# Shaping a nanobody against a YkgJ family cysteine cluster protein

The target, a YkgJ family cysteine cluster protein from Myxococcales: MSEQDKGAARDVRERYRELAAKVDTFFTRVQSRHGSAMQCKAGCTACCHVRLSVTALEASVIREGLAGLPEEERVRLAHRAKQGAPGACPALEADGRCAIYTWRPLVCRSHGVPIRHREPDGETSVSACEKNFEAGAGLPDVSPDCVLDQTTLSTVLGALDAAYADARGARRGERIRLDTLLGDSLL

The starting nanobody: QVQLQESGGGLVQAGGSLRLSCAASGSIEYIFMMGWYRQAPGKEREFVAGIFHGSLTAYADSVKGRFTISRDNAKNTVYLQMNSLKPEDTAVYYCAVLGLGLDGYDPDDLGFSDYWGQGTQVTVSS

Predicted complex (target, then binder):
Amino acid sequence: MSEQDKGAARDVRERYRELAAKVDTFFTRVQSRHGSAMQCKAGCTACCHVRLSVTALEASVIREGLAGLPEEERVRLAHRAKQGAPGACPALEADGRCAIYTWRPLVCRSHGVPIRHREPDGETSVSACEKNFEAGAGLPDVSPDCVLDQTTLSTVLGALDAAYADARGARRGERIRLDTLLGDSLL
Amino acid sequence: QVQLQESGGGLVQAGGSLRLSCAASGSIEYIFMMGWYRQAPGKEREFVAGIFHGSLTAYADSVKGRFTISRDNAKNTVYLQMNSLKPEDTAVYYCAVLGLGLDGYDPDDLGFSDYWGQGTQVTVSS
């Protein structure tokens, strides 16, 4: 990559880190205002029983984080990722923690808050993790500024990921399975 | 509340150019992205171009190389220079402020609200 391309890729990664931090701040606001309706805490794994794919941009941040982990931990993650059972995230540790918590994808940062979804037909709905907001019954009482717009988040991440692909001369829209990403962490 | 005013649309012959402007006013706080979307009749609204905090730009595949987005931060105005226009570019173009600032002086006040203009018609004749 040229110096100009390296600069552009670095700039996109910085905007992504800013976006991720703002999602974390959004989560904190929701927790401070509606925490009695939320069960999100250390050791909760309700949202960790799926196999995810991530954007190339998200994958680049996770790879950087993985490079900083002790080799023993990387080996354990790679082995579990290659052998993992259906429906379990390979980053989930036996003690219930996420091995990549600091670098987790956007969906993992926002899962516990109320999220507004827009379907292709224009219909909208609000949902949250089943452990939160009385499995949905409490959602009508949530402050409007505590409902995260899924379309906005997806659009912004998509635009950043496209810019990241362009800076690398790569095809836009690449998705990387988290188990593949973790399985390759020793290579 | 943020108010968005688009201008610069119109009728143009294929191969021609137009420049759209969008001025944002009102309670404008921590804007993450300003950009353009478009909607052709019978189609879903689609992303065209965006400019992020720190001057990073992103473009849809269909317009990359032909359209250029820019921003005047002093005026909270975004511009879309559209060159080499094609009939497929015919749509209502909407200015959007997307992401993360809503209002107030609290630096931790994040909203994932989007604000949309009324739209400006661009028609490209063959």

Numbering runs sequentially along each chain, without an antibody scheme. Every structure here is modelled, and every verdict on binding is a prediction drawn from those models, not a measurement.

The site centres on two helical stretches of the target, one bearing V12, R15 and L19, the other T155, V156, A159 and L160. The binder covers them with aromatic and aliphatic side chains, while its D61, K64 and D109 form salt bridges with target R172, D166 and R29, respectively.

Each mutant is made from the incumbent, the best design so far, and its substitutions carry forward only if it takes over.

## 1. L98R

True or false: with L98R, predicted binding falls below that of the starting design. True, it falls.

In CDR3, L98 only grazes target T152, yet with arginine the binder cannot be placed reliably. A long, charged side chain may be unwelcome near the target's nonpolar V156.

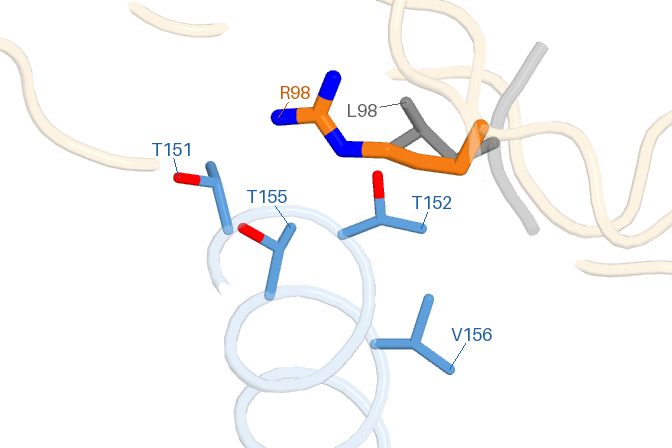
L98R, with the old side chain gray, the new one orange, and target T151, T152, T155 and V156 blue. These views use one predicted model apiece and draw its polar contacts as dashes; the discussion ignores those that don't recur across predictions.

## 2. F52P and G54M

How do F52P and G54M affect the computed favourability of binding? It goes down.

In CDR2, F52 rests against target A159 and L160, while G54 skims target R15. The mutant's placement is uncertain. Losing the ring plausibly uncovers a hydrophobic patch, but either substitution could be responsible.

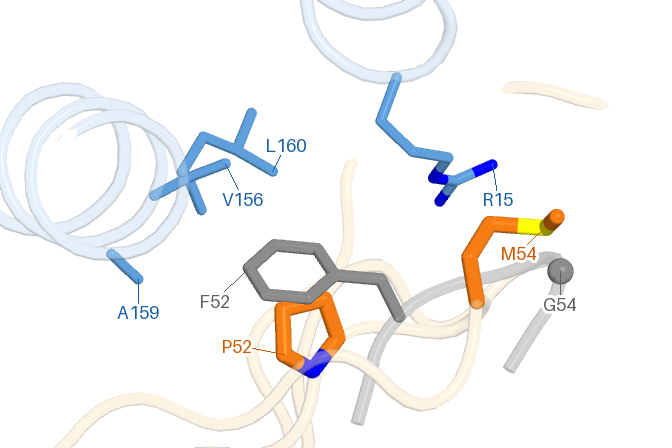
F52P and G54M with target R15, V156, A159 and L160.

## 3. H53Y

Suppose we introduce H53Y: what happens to binding? It is predicted to decrease.

H53 of CDR2 makes only glancing contact with target R15 and E18. Tyrosine yields no dependable model of the complex, perhaps because its larger ring fits poorly beside these charged residues.

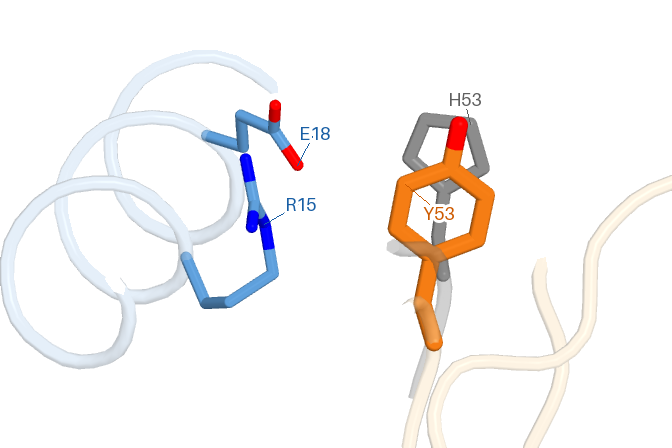
H53Y with target R15 and E18.

## 4. G54R and L100Y

The mutant with G54R and L100Y outdoes the incumbent: agree or disagree? Disagree; its modelled binding is worse.

Binder G54 lies by target R15, and L100 in CDR3 leans on target L19 and K22. The mutant has no clear binding position. Repulsion between arginines and crowding by tyrosine are both possible causes.

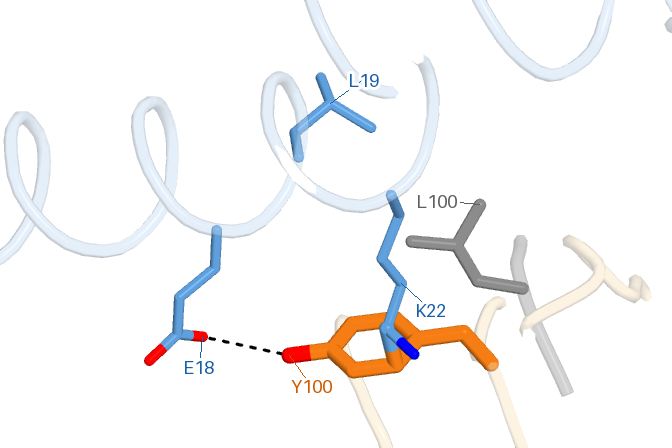
L100Y with target E18, L19 and K22.

## 5. G104D

True or false: G104D weakens predicted binding. False; it strengthens it, and this mutant becomes the incumbent.

The CDR3 glycine has no lasting contact, whereas aspartate forms salt bridges with target R29 and R33. That charge pairing probably explains the gain. Binder H53 also settles against target R15, and binder F112 against target K22.

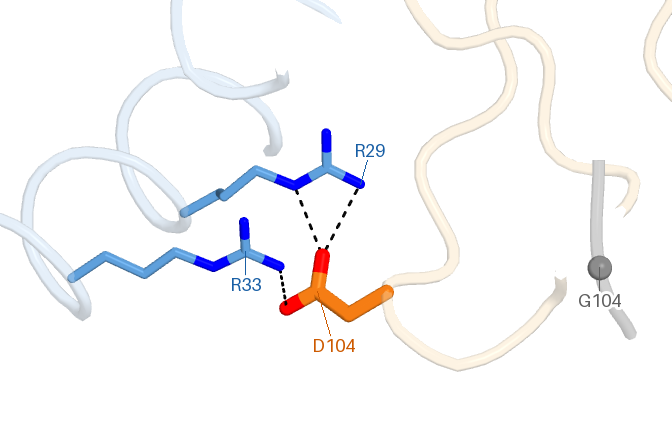
G104D with target R29 and R33, the old binder overlaid on the new pose.

## 6. D109T

What does D109T do to the computed favourability of binding? It drops sharply.

In the incumbent, D109 of CDR3 now only brushes target R29, yet threonine leaves the binding position unresolved. So slight a contact does not explain so large a loss.

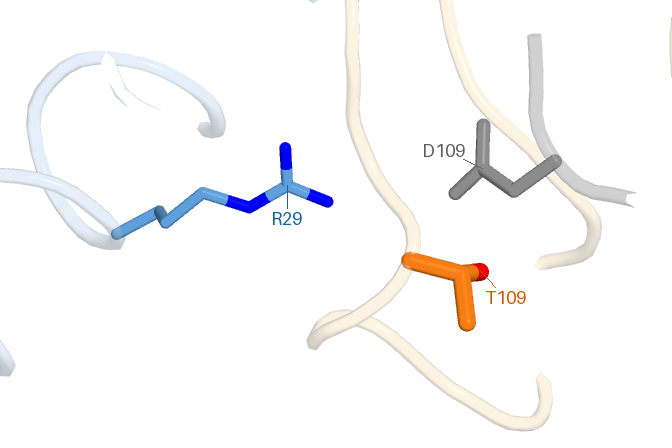
D109T overlaid on the earlier pose, with target R29.

## 7. L102V and F112Y

If we introduce L102V and F112Y, what happens to binding? It is predicted to increase greatly, and both substitutions carry forward.

Beforehand, CDR3's L102 contacts target K22, T25 and F26 and makes a backbone hydrogen bond to R29. Binder F112 lies against target K22, V23, F26 and L148. Neither replacement holds a steady contact, and the binder shifts.

Binder F32, M33 and F47 gain contacts with target L19, V156 and T155, respectively, while binder D104 loses its bridge to R29. The benefit seems to come from this new seating, and neither substitution can be credited alone.

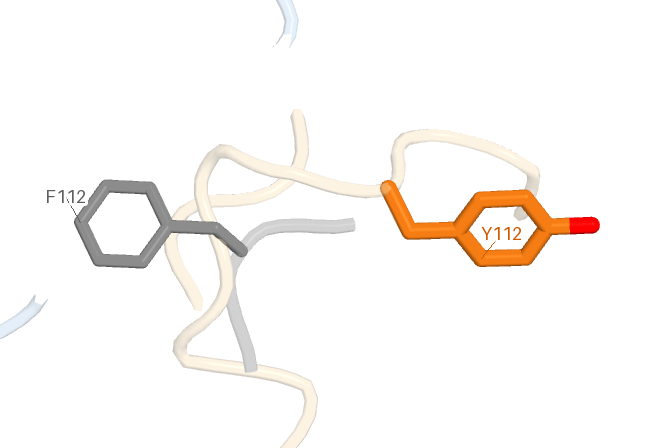
F112Y, the old binder overlaid on the new pose, with no target residue near enough to draw.

## 8. P107T

P107T makes a better binder than the incumbent: agree or disagree? Disagree; it is expected to bind far worse.

P107 has no persistent target contact, so contacts cannot explain why the mutant lacks a reliable fit. Proline's rigidity may help shape CDR3.

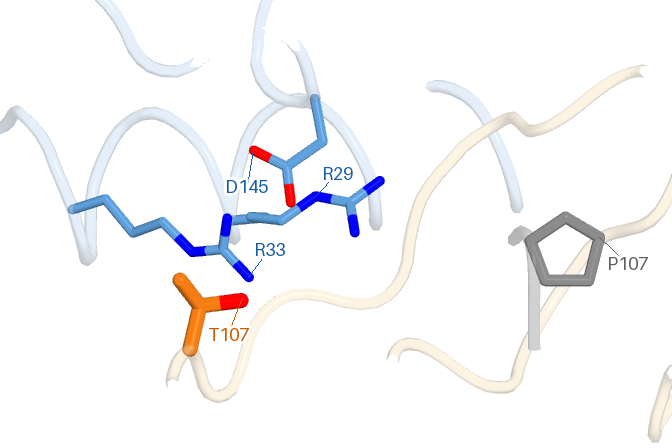
P107T overlaid on the earlier pose, with target R29, R33 and D145.

## 9. F52L and L110S

True or false: with F52L and L110S, modelled binding falls short of the incumbent's. True, by a wide margin.

Binder F52 presses against target R15 and L160, while L110 in CDR3 just reaches target K22. The mutant cannot be positioned with confidence. Leucine may be a poor stand-in for the flat ring, although the serine could also contribute.

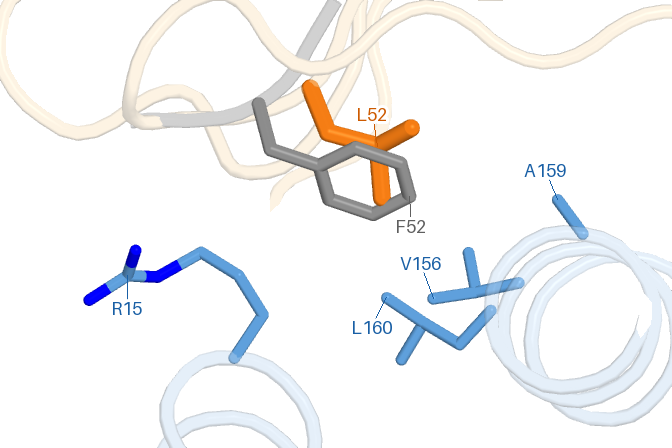
F52L with target R15, V156, A159 and L160.

## 10. L98A

How does the computed favourability of binding respond to L98A? It goes down steeply.

Binder L98 now sits against target V156, and alanine gives no trustworthy arrangement. Since arginine also loses ground earlier, this position appears to need both bulk and nonpolar character.

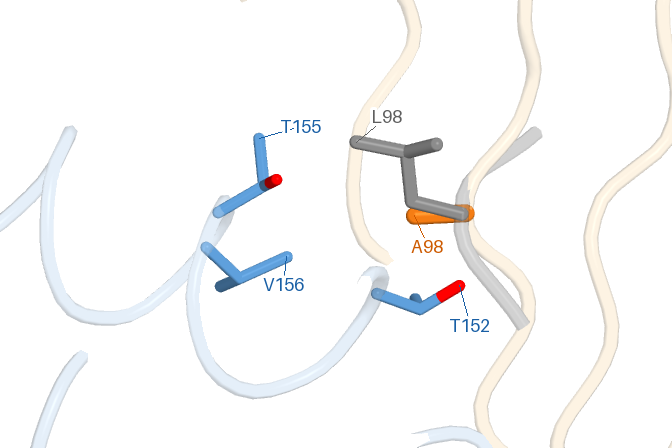
L98A with target T152, T155 and V156.

## 11. A58S

Say we introduce A58S: what happens to binding? Predicted binding increases, making this mutant the incumbent.

In CDR2, alanine touches target A159. Serine keeps that contact and adds a hydrogen bond to the backbone of A159. Its hydroxyl likely supplies an extra anchor for little added bulk.

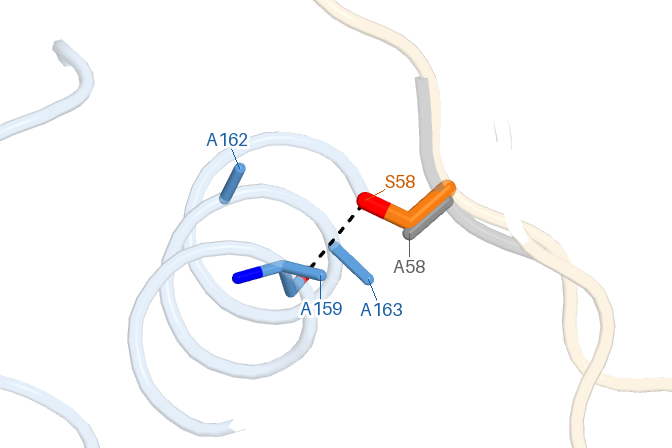
A58S with target A159, A162 and A163.

## 12. D114T

D114T improves on the incumbent: agree or disagree? Disagree; its predicted binding is far worse.

D114 in CDR3 nestles against target T152 and hydrogen-bonds to it. Threonine keeps a hydrogen bond but loses the packing. Binder L98 gains contact with T152, while binder F32 and M33 lose target R15 and V156, respectively. These more distant losses may account for the cost.

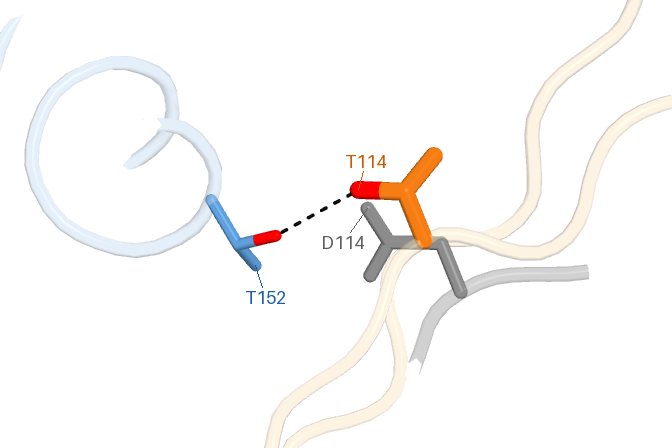
D114T with target T152.

## 13. L56N

True or false: with L56N, the nanobody is expected to bind less well. True, much less well.

L56 in CDR2 lies against target V12 and R15, and asparagine leaves the complex poorly defined. A polar amide probably cannot replace leucine against valine and the hydrocarbon stem of arginine.

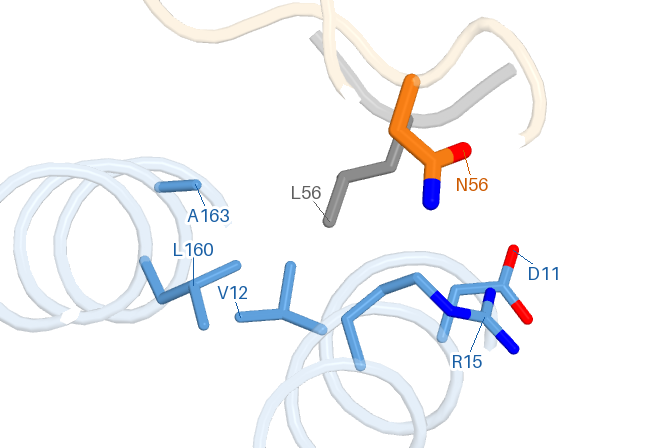
L56N with target D11, V12, R15, L160 and A163.

## 14. L56I

How is the computed favourability of binding affected by L56I? It is about the same, so the incumbent keeps L56.

Isoleucine preserves the contacts with target V12 and R15 and adds D11, while binder H53 gains packing against R15. Hydrophobic character seems to matter more here than branching, and extra contacts need not bring a gain.

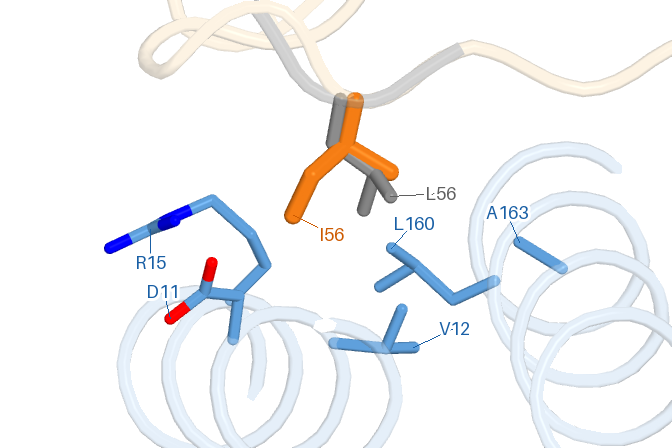
L56I with target D11, V12, R15, L160 and A163.

## 15. L100M

What happens to binding if we introduce L100M? It is predicted to decrease greatly.

Binder L100 spans both helical stretches, touching target L19, T152 and V156. Methionine holds none of them steadily, and a new hydrogen bond from binder Y30 to target E18 does not compensate. Branched leucine may fill this space better than a flexible, straight chain.

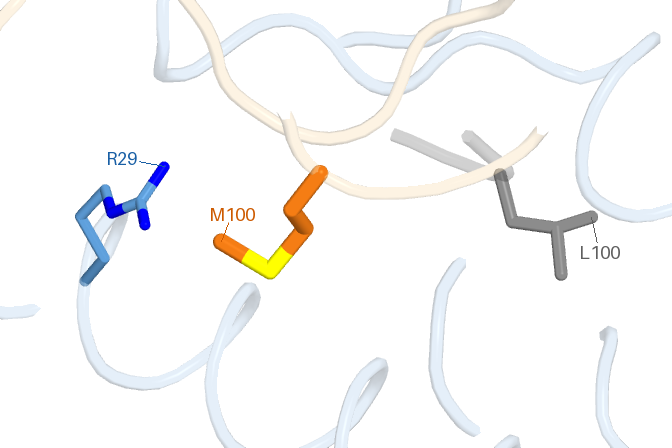
L100M with target R29, the old binder overlaid on the new pose.

## 16. D103E and D114T

Together, D103E and D114T beat the incumbent: agree or disagree? Disagree; modelled binding is far worse.

CDR3 position 103 has no stable contact with either side chain. T114 hydrogen-bonds to target T152 through both backbone and side chain, but lacks aspartate's packing, and the binder moves. Its L98 and Y112 meet T152, and its Y30 bonds to target E18.

Meanwhile, binder F32, M33 and L100 lose target R15, V156 and L19, respectively. The added bonds apparently cannot repay that loss, which echoes D114T alone.

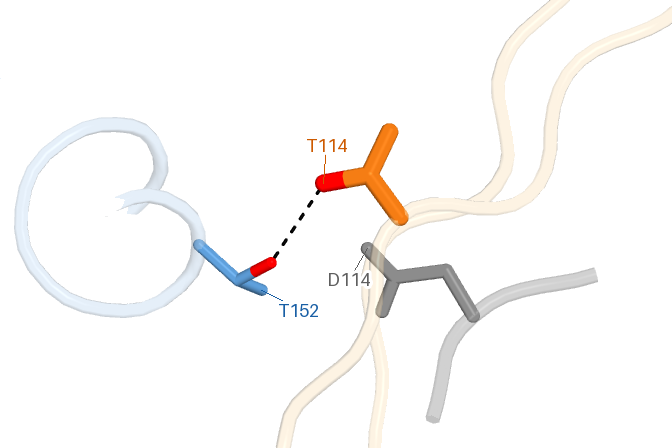
D114T with target T152.

## 17. F52H

True or false: F52H lowers predicted binding. True, and greatly.

Binder F52 covers target R15, A159 and L160, whereas histidine produces no convincing complex. This lone substitution suggests a need for a large nonpolar ring, consistent with the double mutants carrying proline or leucine here.

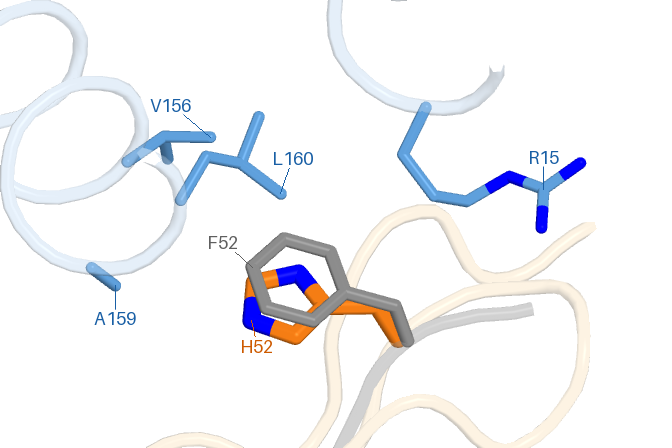
F52H overlaid on the earlier pose, with target R15, V156, A159 and L160.

## 18. S58M

How does S58M change the computed favourability of binding? It falls a long way.

Binder S58 touches target A159 and bonds to its backbone. With methionine, no reliable placement emerges. Because alanine is tolerated without a hydroxyl, crowding is a likelier main cause than the missing bond.

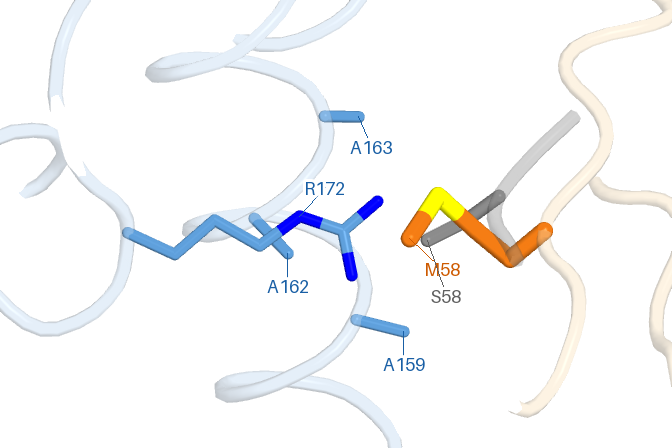
S58M with target A159, A162, A163 and R172.

## What this target wants

The best design carries A58S, L102V, G104D and F112Y. It has a confidently modelled interface and is predicted to bind far better than the start.

Its sequence: QVQLQESGGGLVQAGGSLRLSCAASGSIEYIFMMGWYRQAPGKEREFVAGIFHGSLTSYADSVKGRFTISRDNAKNTVYLQMNSLKPEDTAVYYCAVLGLGVDDYDPDDLGYSDYWGQGTQVTVSS

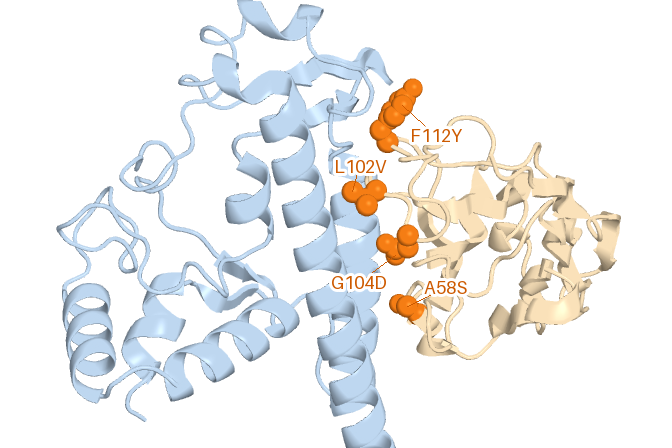
The final complex, with the target pale blue, the binder pale orange and side chains that differ from the start as orange spheres.

The predictions favor nonpolar cover across both helical stretches. That means phenylalanine at binder position 52 over target R15, A159 and L160, leucine or isoleucine at 56 by target V12, and leucines at 98 and 100 by target V156. They also favor two compact polar anchors: serine at 58 for the backbone of target A159, and aspartate at 114 for target T152.

Binder F32, M33, Y37 and F47 extend the packing, and its D61 and K64 pair with target R172 and D166, though no mutant tests these positions. In CDR3, V102 and Y112 are favored as a pair, with Y112 ending up against target P144 and D145. Binder P107 and D109 appear worth keeping despite little direct contact, while D104 retains no salt bridge in the final model.

The predictions disfavor polar replacements at binder positions 52 and 56, charge or a small side chain at 98, methionine at 100, added bulk at 53 or 58, and new hydrogen bonds bought at the expense of packing against the helices.